Substitutions in a nanobody directed at a Devosia metal-sulfur cluster assembly factor

The target is a metal-sulfur cluster assembly factor from Devosia, possibly a single domain of the full protein. The site combines a loop, which offers exposed backbone and hydrophobic side chains, with a neighbouring helical surface rich in acidic residues. The binder is a 115-residue nanobody (VHH).

Target sequence: MTFEPSIAPSLQPSLARVLDPEIGINIVDLGLVYLAQERDRHIDVQMTLTSRACPMGRLVIEEVRDQVASDFPAAVTVNIELVWDPPWNPDFINDAGRRALGRQPKGNS

Starting nanobody: QVQLQESGGGLVQAGGSLRLSCAVSGIEFSKNYMYWYRQAPGKQRELVAIISLGGRSEYADSAKGRFTISRDNTKNTVYLQMDNLKPEDTAVYYCNARIALESYWGQGTQVTVSS

Modelled complex:
């Protein structure tokens, strides 16, 4: 079965503001968001992390909740679920994410 | 050009407090995580605290309950309040930002805790 993430266009800007703290690229471009939908003001996001050992996972999940709730104040619920199937793979990074990784070297001066 | 400048370090007695500041320019400060690291003599640099865009924080075990990270997005500044300091907190403290796998570091500020 081929996995294809499903992100409602209305939710993408909120999610794209959240960065992965270890990589510094937004979670949408990294392919960490598997599902994002709104039904009857009930928002559900399923997302993953680059590894199960990521110590900052709680921080990322709470930041996602905050950004979505800020943009959708009429939402009844905002549910962020951490999922591990399928495991995240670098092939999930989209073209914008790959460009940021290949074209973003700015060192300390 | 990204610049980070730490200040507020110094010599303090054990049990005392210091507040570190890091002024940041050249990035969209309010959209980035900010970090404090420290490096004691002969040790590897270690994470102390992280603060998210929305002000949520996490701490290394050695800092929990004694240190508080905060940010002021109007001043592009991240802070580390350090209370109940111990000699083992002696280190150079660095603020850090990460963008697309690039790490940007300040020059560091020395914190020395004496008994």
């Amino acid at each position: 079965m081929t996995f294809e993430p499903s992100i409602a266009p209305s939710l993408q800007p909120s999610l794209a503001r959240v960065l992965d703290p270890e990589i510094g690229i937004n979670i949408v471009d990294l392919g960490l968001v598997y599902l994002a939908q709104e039904r009857d003001r009930h928002i559900d996001v399923q997302m993953t992390l680059t590894s199960r050992a990521c110590p900052m996972g709680r921080l990322v999940i709470e930041e996602v909740r905050d950004q979505v709730a800020s943009d959708f104040p009429a939402a009844v619920t905002v549910n962020i679920e951490l999922v591990w199937d399928p495991p995240w793979n670098p092939d999930f990074i989209n073209d914008a994410g790959r460009r940021a990784l290949g074209r973003q070297p700015k060192g300390n001066s | 050009q990204v610049q980070l400048q730490e200040s507020g370090g110094g010599l303090v007695q054990a049990g005392g407090s210091l507040r570190l500041s890091c002024a940041v320019s050249g990035i969209e400060f309010s959209k980035n995580y900010m970090y404090w690291y420290r490096q004691a003599p002969g040790k590897q640099r270690e994470l102390v605290a992280i603060i998210s865009l929305g002000g949520r924080s996490e701490y290394a075990d050695s800092a929990k309950g004694r240190f508080t990270i905060s940010r002021d997005n109007t001043k592009n500044t991240v802070y580390l309040q350090m209370d109940n300091l111990k000699p083992e907190d002696t280190a150079v403290y660095y603020c850090n930002a990460r963008i697309a796998l690039e790490s940007y570091w300040g020059q560091g500020t020395q914190v020395t805790v004496s008994s």

All structures and binding changes described here come from computational prediction rather than laboratory measurement. Residues are numbered sequentially along each chain, not by an antibody scheme.

In the starting model, Tyr33 and Tyr35 of the binder's CDR1 hydrogen-bond to the backbone of target Leu19 and Pro21, respectively. CDR2 lies against target Met56, Leu59, Glu62, Glu63 and Asp66, while the CDR3 backbone pairs with that of target Ile23 and Gly24. Each step modifies the baseline, meaning the best design so far, and is compared with it.

Step 1. Together, S52R, E102I and Y104L rank far worse than the starting design. Originally, binder Ser52 hydrogen-bonds to target Glu63 and touches Leu59, while binder Glu102 and Tyr104 meet target Lys106 and Asn108. The variant cannot be placed reliably on the target, so its contacts are unknown, and no single substitution can be blamed.

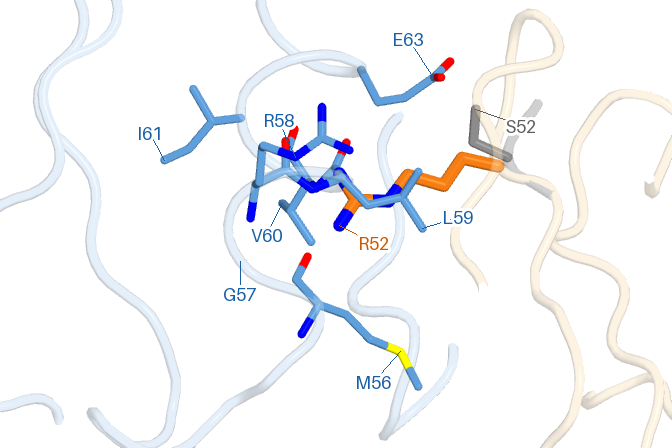
S52R, overlaid on the earlier pose near target Leu59 and Glu63, with the old side chain gray, the new one orange and target residues blue. In every panel, a dashed line is a polar contact in that particular model; some don't hold up in repeat predictions, and the text doesn't count them.

Step 2. Y33V is predicted to impair binding severely. The binder's tyrosine hydrogen-bonds to the backbone of target Leu19 and rests against Leu19, Pro21 and Leu59. With valine, no dependable complex emerges, probably because this short side chain supplies neither the ring's surface nor the hydroxyl.

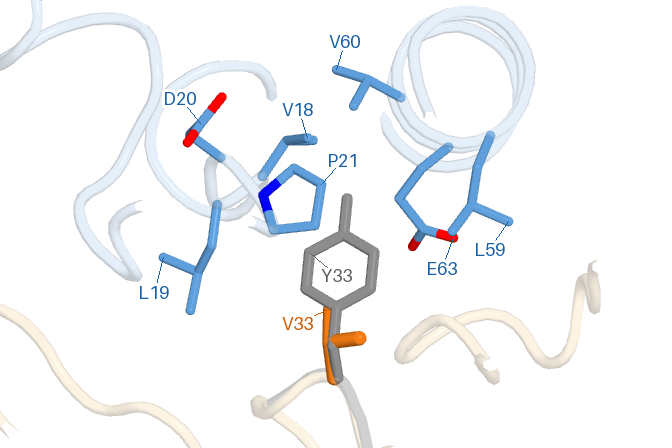
Y33V, superimposed on the earlier pose beside target Leu19, Pro21 and Leu59.

Step 3. The pair R98K and L101G outperforms the baseline in silico. Binder Arg98 only grazes target Pro21, Glu22 and Gly24, whereas Lys98 settles against the acidic Glu22. Binder Gly101 gives up leucine's packing with target Ile23 and Leu101 but retains the backbone hydrogen bond to Ile23. A slimmer cation and a more flexible backbone may help CDR3 fit the loop, although their contributions are not separated here. Both substitutions carry forward.

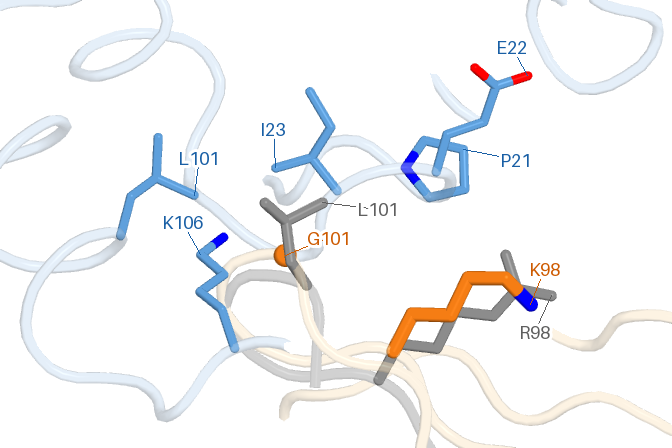
R98K and L101G with target Glu22, Ile23 and Leu101.

Step 4. Combining Y33I with G54M is expected to reduce affinity sharply. In the baseline, binder Tyr33 engages target Leu19 and Pro21, and the Gly54 backbone hydrogen-bonds to target Glu63. The variant has no trustworthy binding geometry. Given step 2, losing the tyrosine could be explanation enough, which leaves the effect of methionine unresolved.

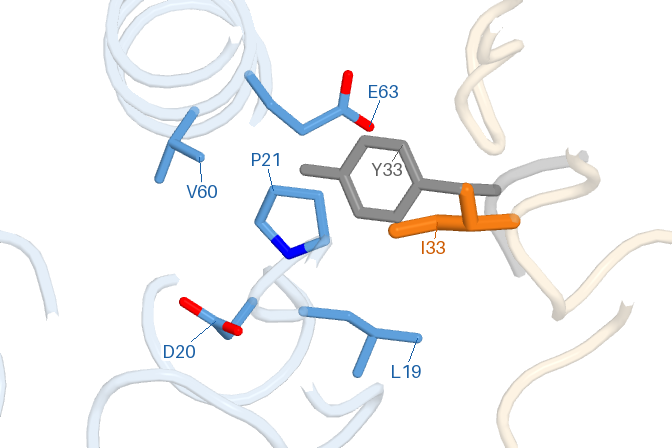
Y33I near target Leu19, Asp20 and Pro21.

Step 5. With K98R, A100G and G101L, the modelled interface deteriorates greatly. Baseline Lys98 contacts target Glu22, and binder Ala100 and Gly101 pair with the target backbone at Ile23 and Gly24, but the variant's placement is uncertain. Because K98R and G101L restore original residues, this is the starting design plus A100G. That points to glycine at position 100, which may leave the backbone too mobile to pair well.

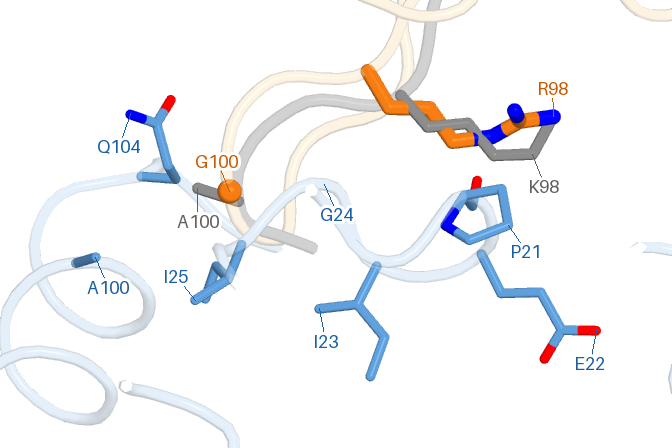
A100G and K98R, laid onto the earlier pose by target Glu22, Ile23 and Gly24.

Step 6. A variant carrying Y33E, Y35F and R56K underperforms heavily in silico and yields no reliable pose. Glutamate replaces the binder ring that covers target Leu19 and Pro21, and phenylalanine lacks the hydroxyl that bonds to the Pro21 backbone. Lysine keeps the charge of binder Arg56 but may not reproduce its salt bridges to target Glu62 and Asp66. Any of these could contribute.

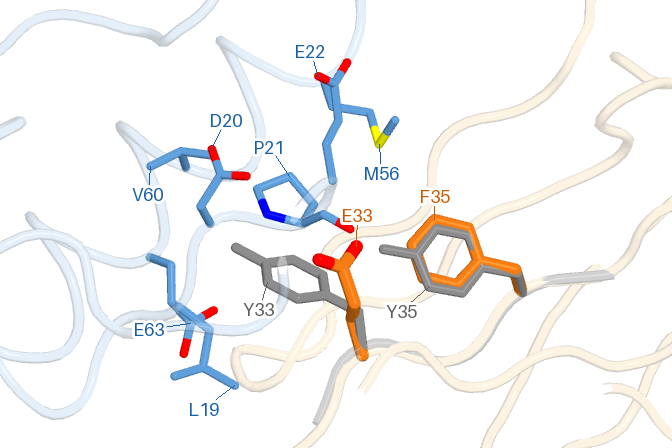
Y33E and Y35F, overlaid on the earlier pose near target Leu19, Pro21 and Met56.

Step 7. S57I ranks about level with the baseline and is not retained. Serine and isoleucine alike merely brush target Leu59, so the added hydrophobic surface seems to go unused. The salt bridge from binder Glu58 to target Arg58 disappears without an evident net cost.

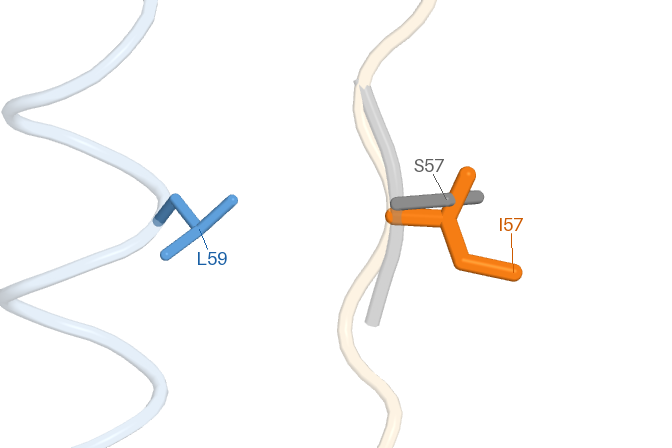
S57I beside target Leu59.

Step 8. A100Q leaves predicted binding essentially unchanged. Binder Ala100 makes backbone hydrogen bonds to target Ile23 and Gly24; glutamine keeps the Gly24 bond and reaches target Ala100. Binder Tyr35 also gains packing against target Pro21. These gains plausibly offset the lost bond, and the baseline keeps alanine.

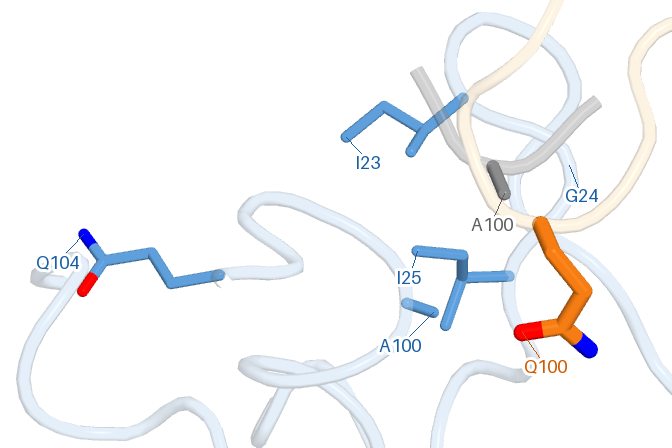
A100Q with target Ile23, Gly24 and Ala100.

Step 9. G54Y with G101L performs much like the baseline in silico. Binder Tyr54 trades glycine's backbone bond to target Glu63 for a hydrogen bond to the Arg17 backbone and packing against Glu63 and Gln67. Binder Arg56 also gains a salt bridge to Glu63. In CDR3, leucine contacts target Ile23 and Leu101, but the backbone bonds from binder position 101 to Ile23 and from position 100 to Gly24 are lost. Gains and losses may cancel, and neither substitution is kept.

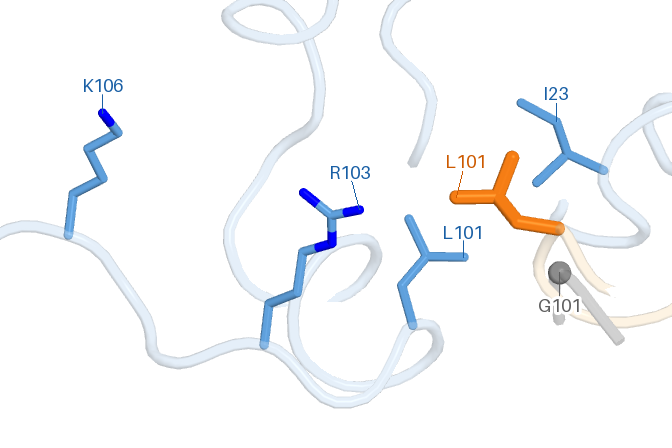
G101L near target Ile23, Leu101 and Lys106.

Step 10. E58A, A100G and G101L together are predicted to impair binding strongly. In the baseline, binder Glu58 meets target Arg58 and Leu59, and binder positions 100 and 101 bond to the target loop's backbone. No credible complex is obtained for the variant. Since losing the Arg58 salt bridge and restoring leucine are tolerated in steps 7 and 9, suspicion again falls on A100G, though it is not isolated here.

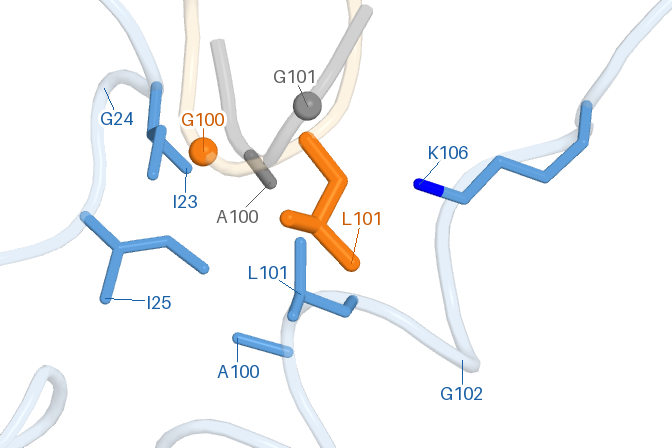
A100G and G101L, superimposed on the earlier pose by target Ile23, Gly24 and Ile25.

Step 11. On its own, S52R ranks far worse. Binder Ser52 hydrogen-bonds to target Glu63, whereas the arginine variant finds no well-defined position. A positive charge might seem suited to this acidic helix, but arginine is probably too long for a spot where a short hydroxyl side chain already reaches the target. This substitution could by itself account for step 1.

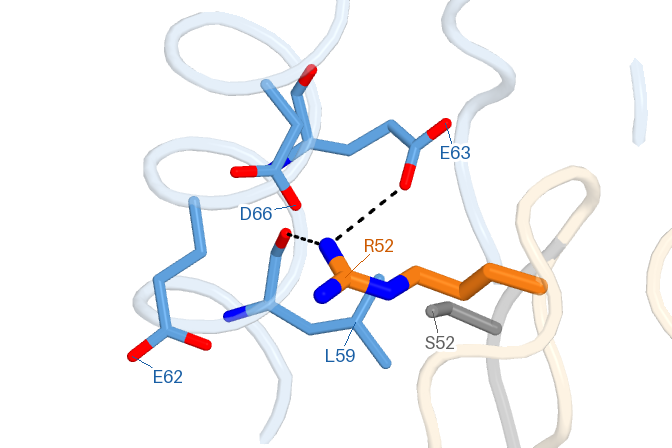
S52R with target Leu59, Glu62, Glu63 and Asp66.

Step 12. L53F is expected to enhance affinity and joins the baseline. Binder Leu53 lies against target Glu63, and phenylalanine extends that contact to Gln67. In this setting, the broader ring appears to cover more of the helix, where even polar side chains offer carbon atoms for packing.

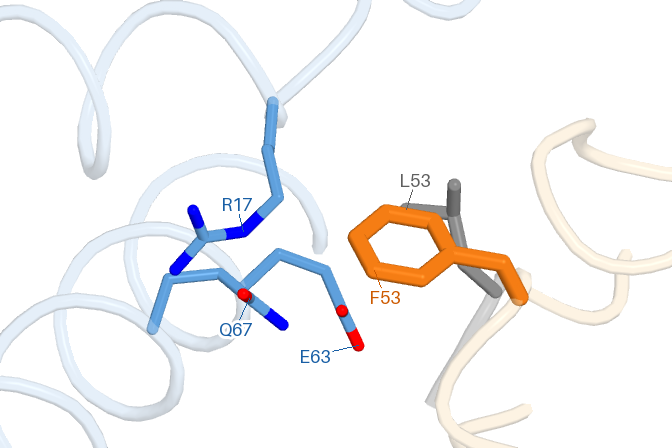
L53F beside target Arg17, Glu63 and Gln67.

Step 13. G54T is predicted to improve binding. In the Phe53 baseline, binder Gly54 scarcely reaches target Glu63, while threonine both presses against it and hydrogen-bonds to it. A compact side chain with a hydroxyl likely fills the gap and gives the carboxylate another partner. Thr54 carries forward.

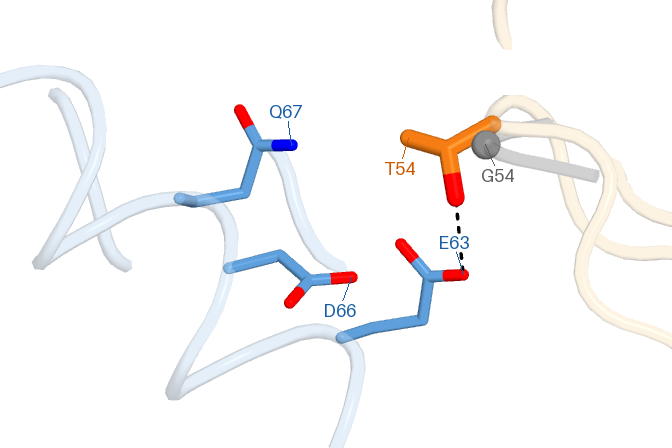
G54T with target Glu63, Asp66 and Gln67.

Step 14. S52T underperforms by a wide margin in silico. Threonine preserves serine's hydrogen bond and packing with target Glu63 and adds contact with Leu59, so the local contacts do not explain the result. Elsewhere, binder Phe53 leaves target Glu63 and meets Arg17, binder Tyr33 loses target Leu59, and binder Ala100 loses its backbone bond to target Ile23. The extra methyl group may shift this particular interface unfavourably, even though binder Tyr35 gains packing with target Pro21.

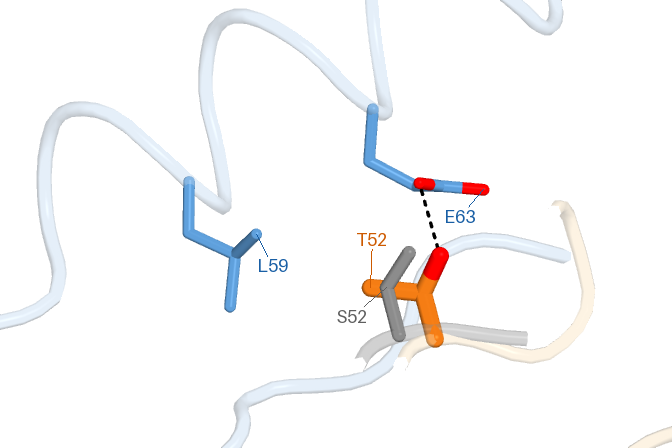
S52T near target Leu59 and Glu63.

Step 15. Applied to the current baseline, A100Q ranks worse. Binder Ala100 now touches target Ile25 and Ala100 as well as bonding to the Ile23 and Gly24 backbone. Glutamine retains only the Gly24 bond. Unlike in step 8, no new packing compensates, which may explain the difference.

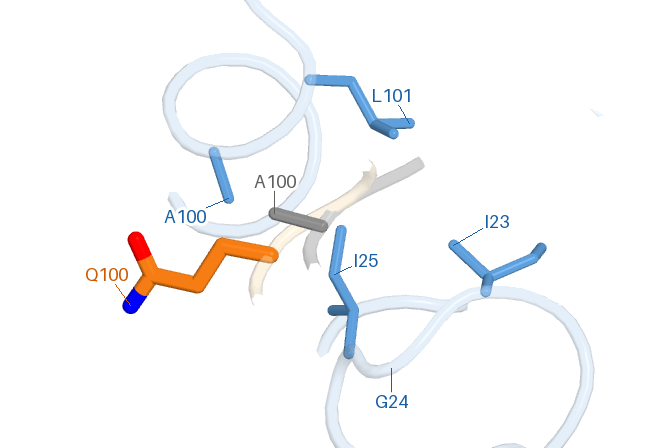
A100Q among target Ile23, Gly24, Ile25 and Ala100.

Step 16. Y33S is expected to reduce affinity drastically. Binder Tyr33 spans target Leu19, Pro21 and Leu59, and the serine variant cannot be positioned with confidence. A hydroxyl alone is apparently insufficient: the ring probably both provides packing and carries that group out to the Leu19 backbone.

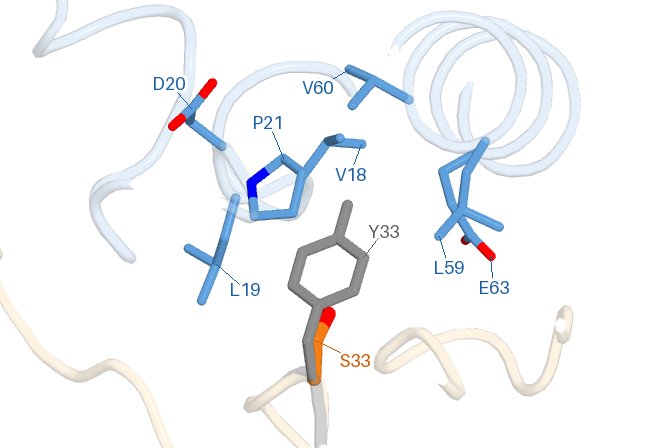
Y33S, laid onto the earlier pose near target Leu19, Pro21 and Leu59.

Step 17. The combination of S52T, F53L and A100Q outperforms the baseline in silico, and all three are kept. Binder Thr52 preserves the bond to target Glu63 and adds packing with Leu59. Binder Leu53 exchanges phenylalanine's contacts with target Val18, Glu63 and Gln67 for packing against Arg17 and a backbone bond to Glu63, which the binder's Thr54 backbone now also engages. Binder Gln100 holds target Gly24 and Ala100 but releases Ile23 and Ile25. Binder Tyr35 and Ile50 gain packing with target Pro21, while Tyr33 loses target Leu59. Since S52T and A100Q each rank worse alone on the same baseline, the effects are not additive; leucine may let CDR2 settle around the threonine in a way that phenylalanine does not.

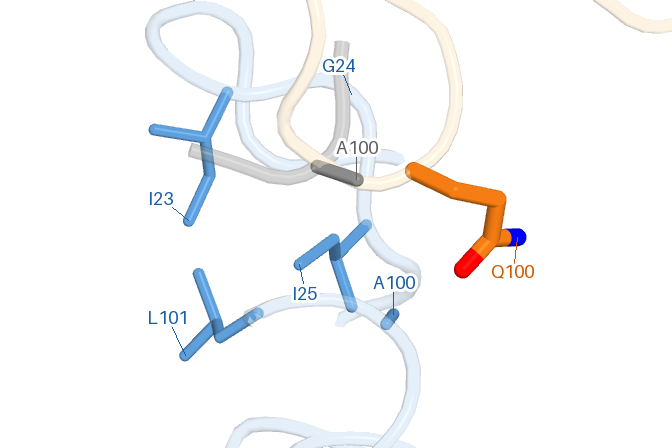
A100Q beside target Gly24, Ile25 and Ala100.

Step 18. With Y33G and T52Q, the modelled interface deteriorates severely, and no reliable pose remains. Glycine removes the binder side chain that engages target Leu19 and Pro21, and glutamine may be too long to fit where Thr52 meets target Leu59 and Glu63. Earlier replacements of Tyr33 suggest that its loss is enough, so T52Q cannot be judged separately.

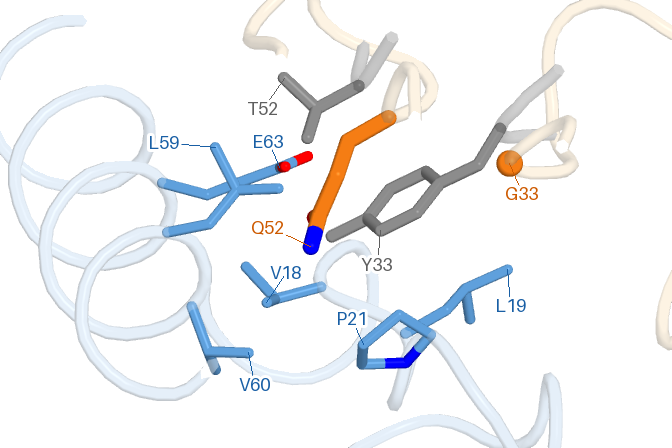
T52Q and Y33G with target Leu19, Pro21, Leu59 and Glu63.

The best design is the one from step 17, which ranks far better than the starting nanobody and has a confidently predicted interface. It carries S52T, G54T, R98K, A100Q and L101G, with position 53 back at its original leucine.

Final nanobody: QVQLQESGGGLVQAGGSLRLSCAVSGIEFSKNYMYWYRQAPGKQRELVAIITLTGRSEYADSAKGRFTISRDNTKNTVYLQMDNLKPEDTAVYYCNAKIQGESYWGQGTQVTVSS

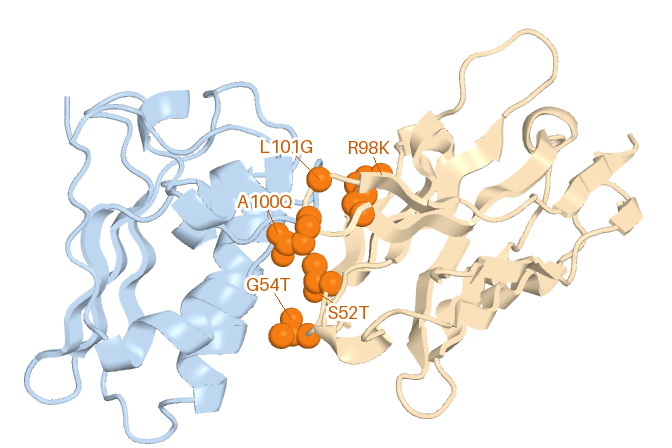
The whole final complex, with the target pale blue, the binder pale orange and the side chains that differ from the start as orange spheres.

Against the target's loop, the predictions favor tyrosines at binder positions 33 and 35, whose rings cover target Pro21 and whose hydroxyls reach the backbone. Every variant lacking Tyr33 ranks far worse, whereas the case for Tyr35 rests mainly on its contacts. In CDR3, they favor Lys98 together with Gly101, placing a cation by target Glu22 and maintaining backbone pairing with Ile23 and Gly24. Binder position 100 accepts alanine or, depending on the other residues, glutamine.

Against the acidic helix, the predictions favor short hydroxyl-bearing residues at binder positions 52 and 54, both bonding to target Glu63. Position 53 suits a hydrophobic residue matched to its surroundings: phenylalanine with Ser52, or leucine with Thr52 and Gln100. Binder Arg56 supplies salt bridges to target Glu62 and Asp66, and binder Ile50 and Glu58 cover target Met56 and Leu59, though none of these is tested alone.

The changes to avoid are replacing Tyr33, placing arginine at position 52 and, probably, placing glycine at position 100. Even conservative substitutions are best assessed in combination, because their predicted effect can reverse with the rest of the interface.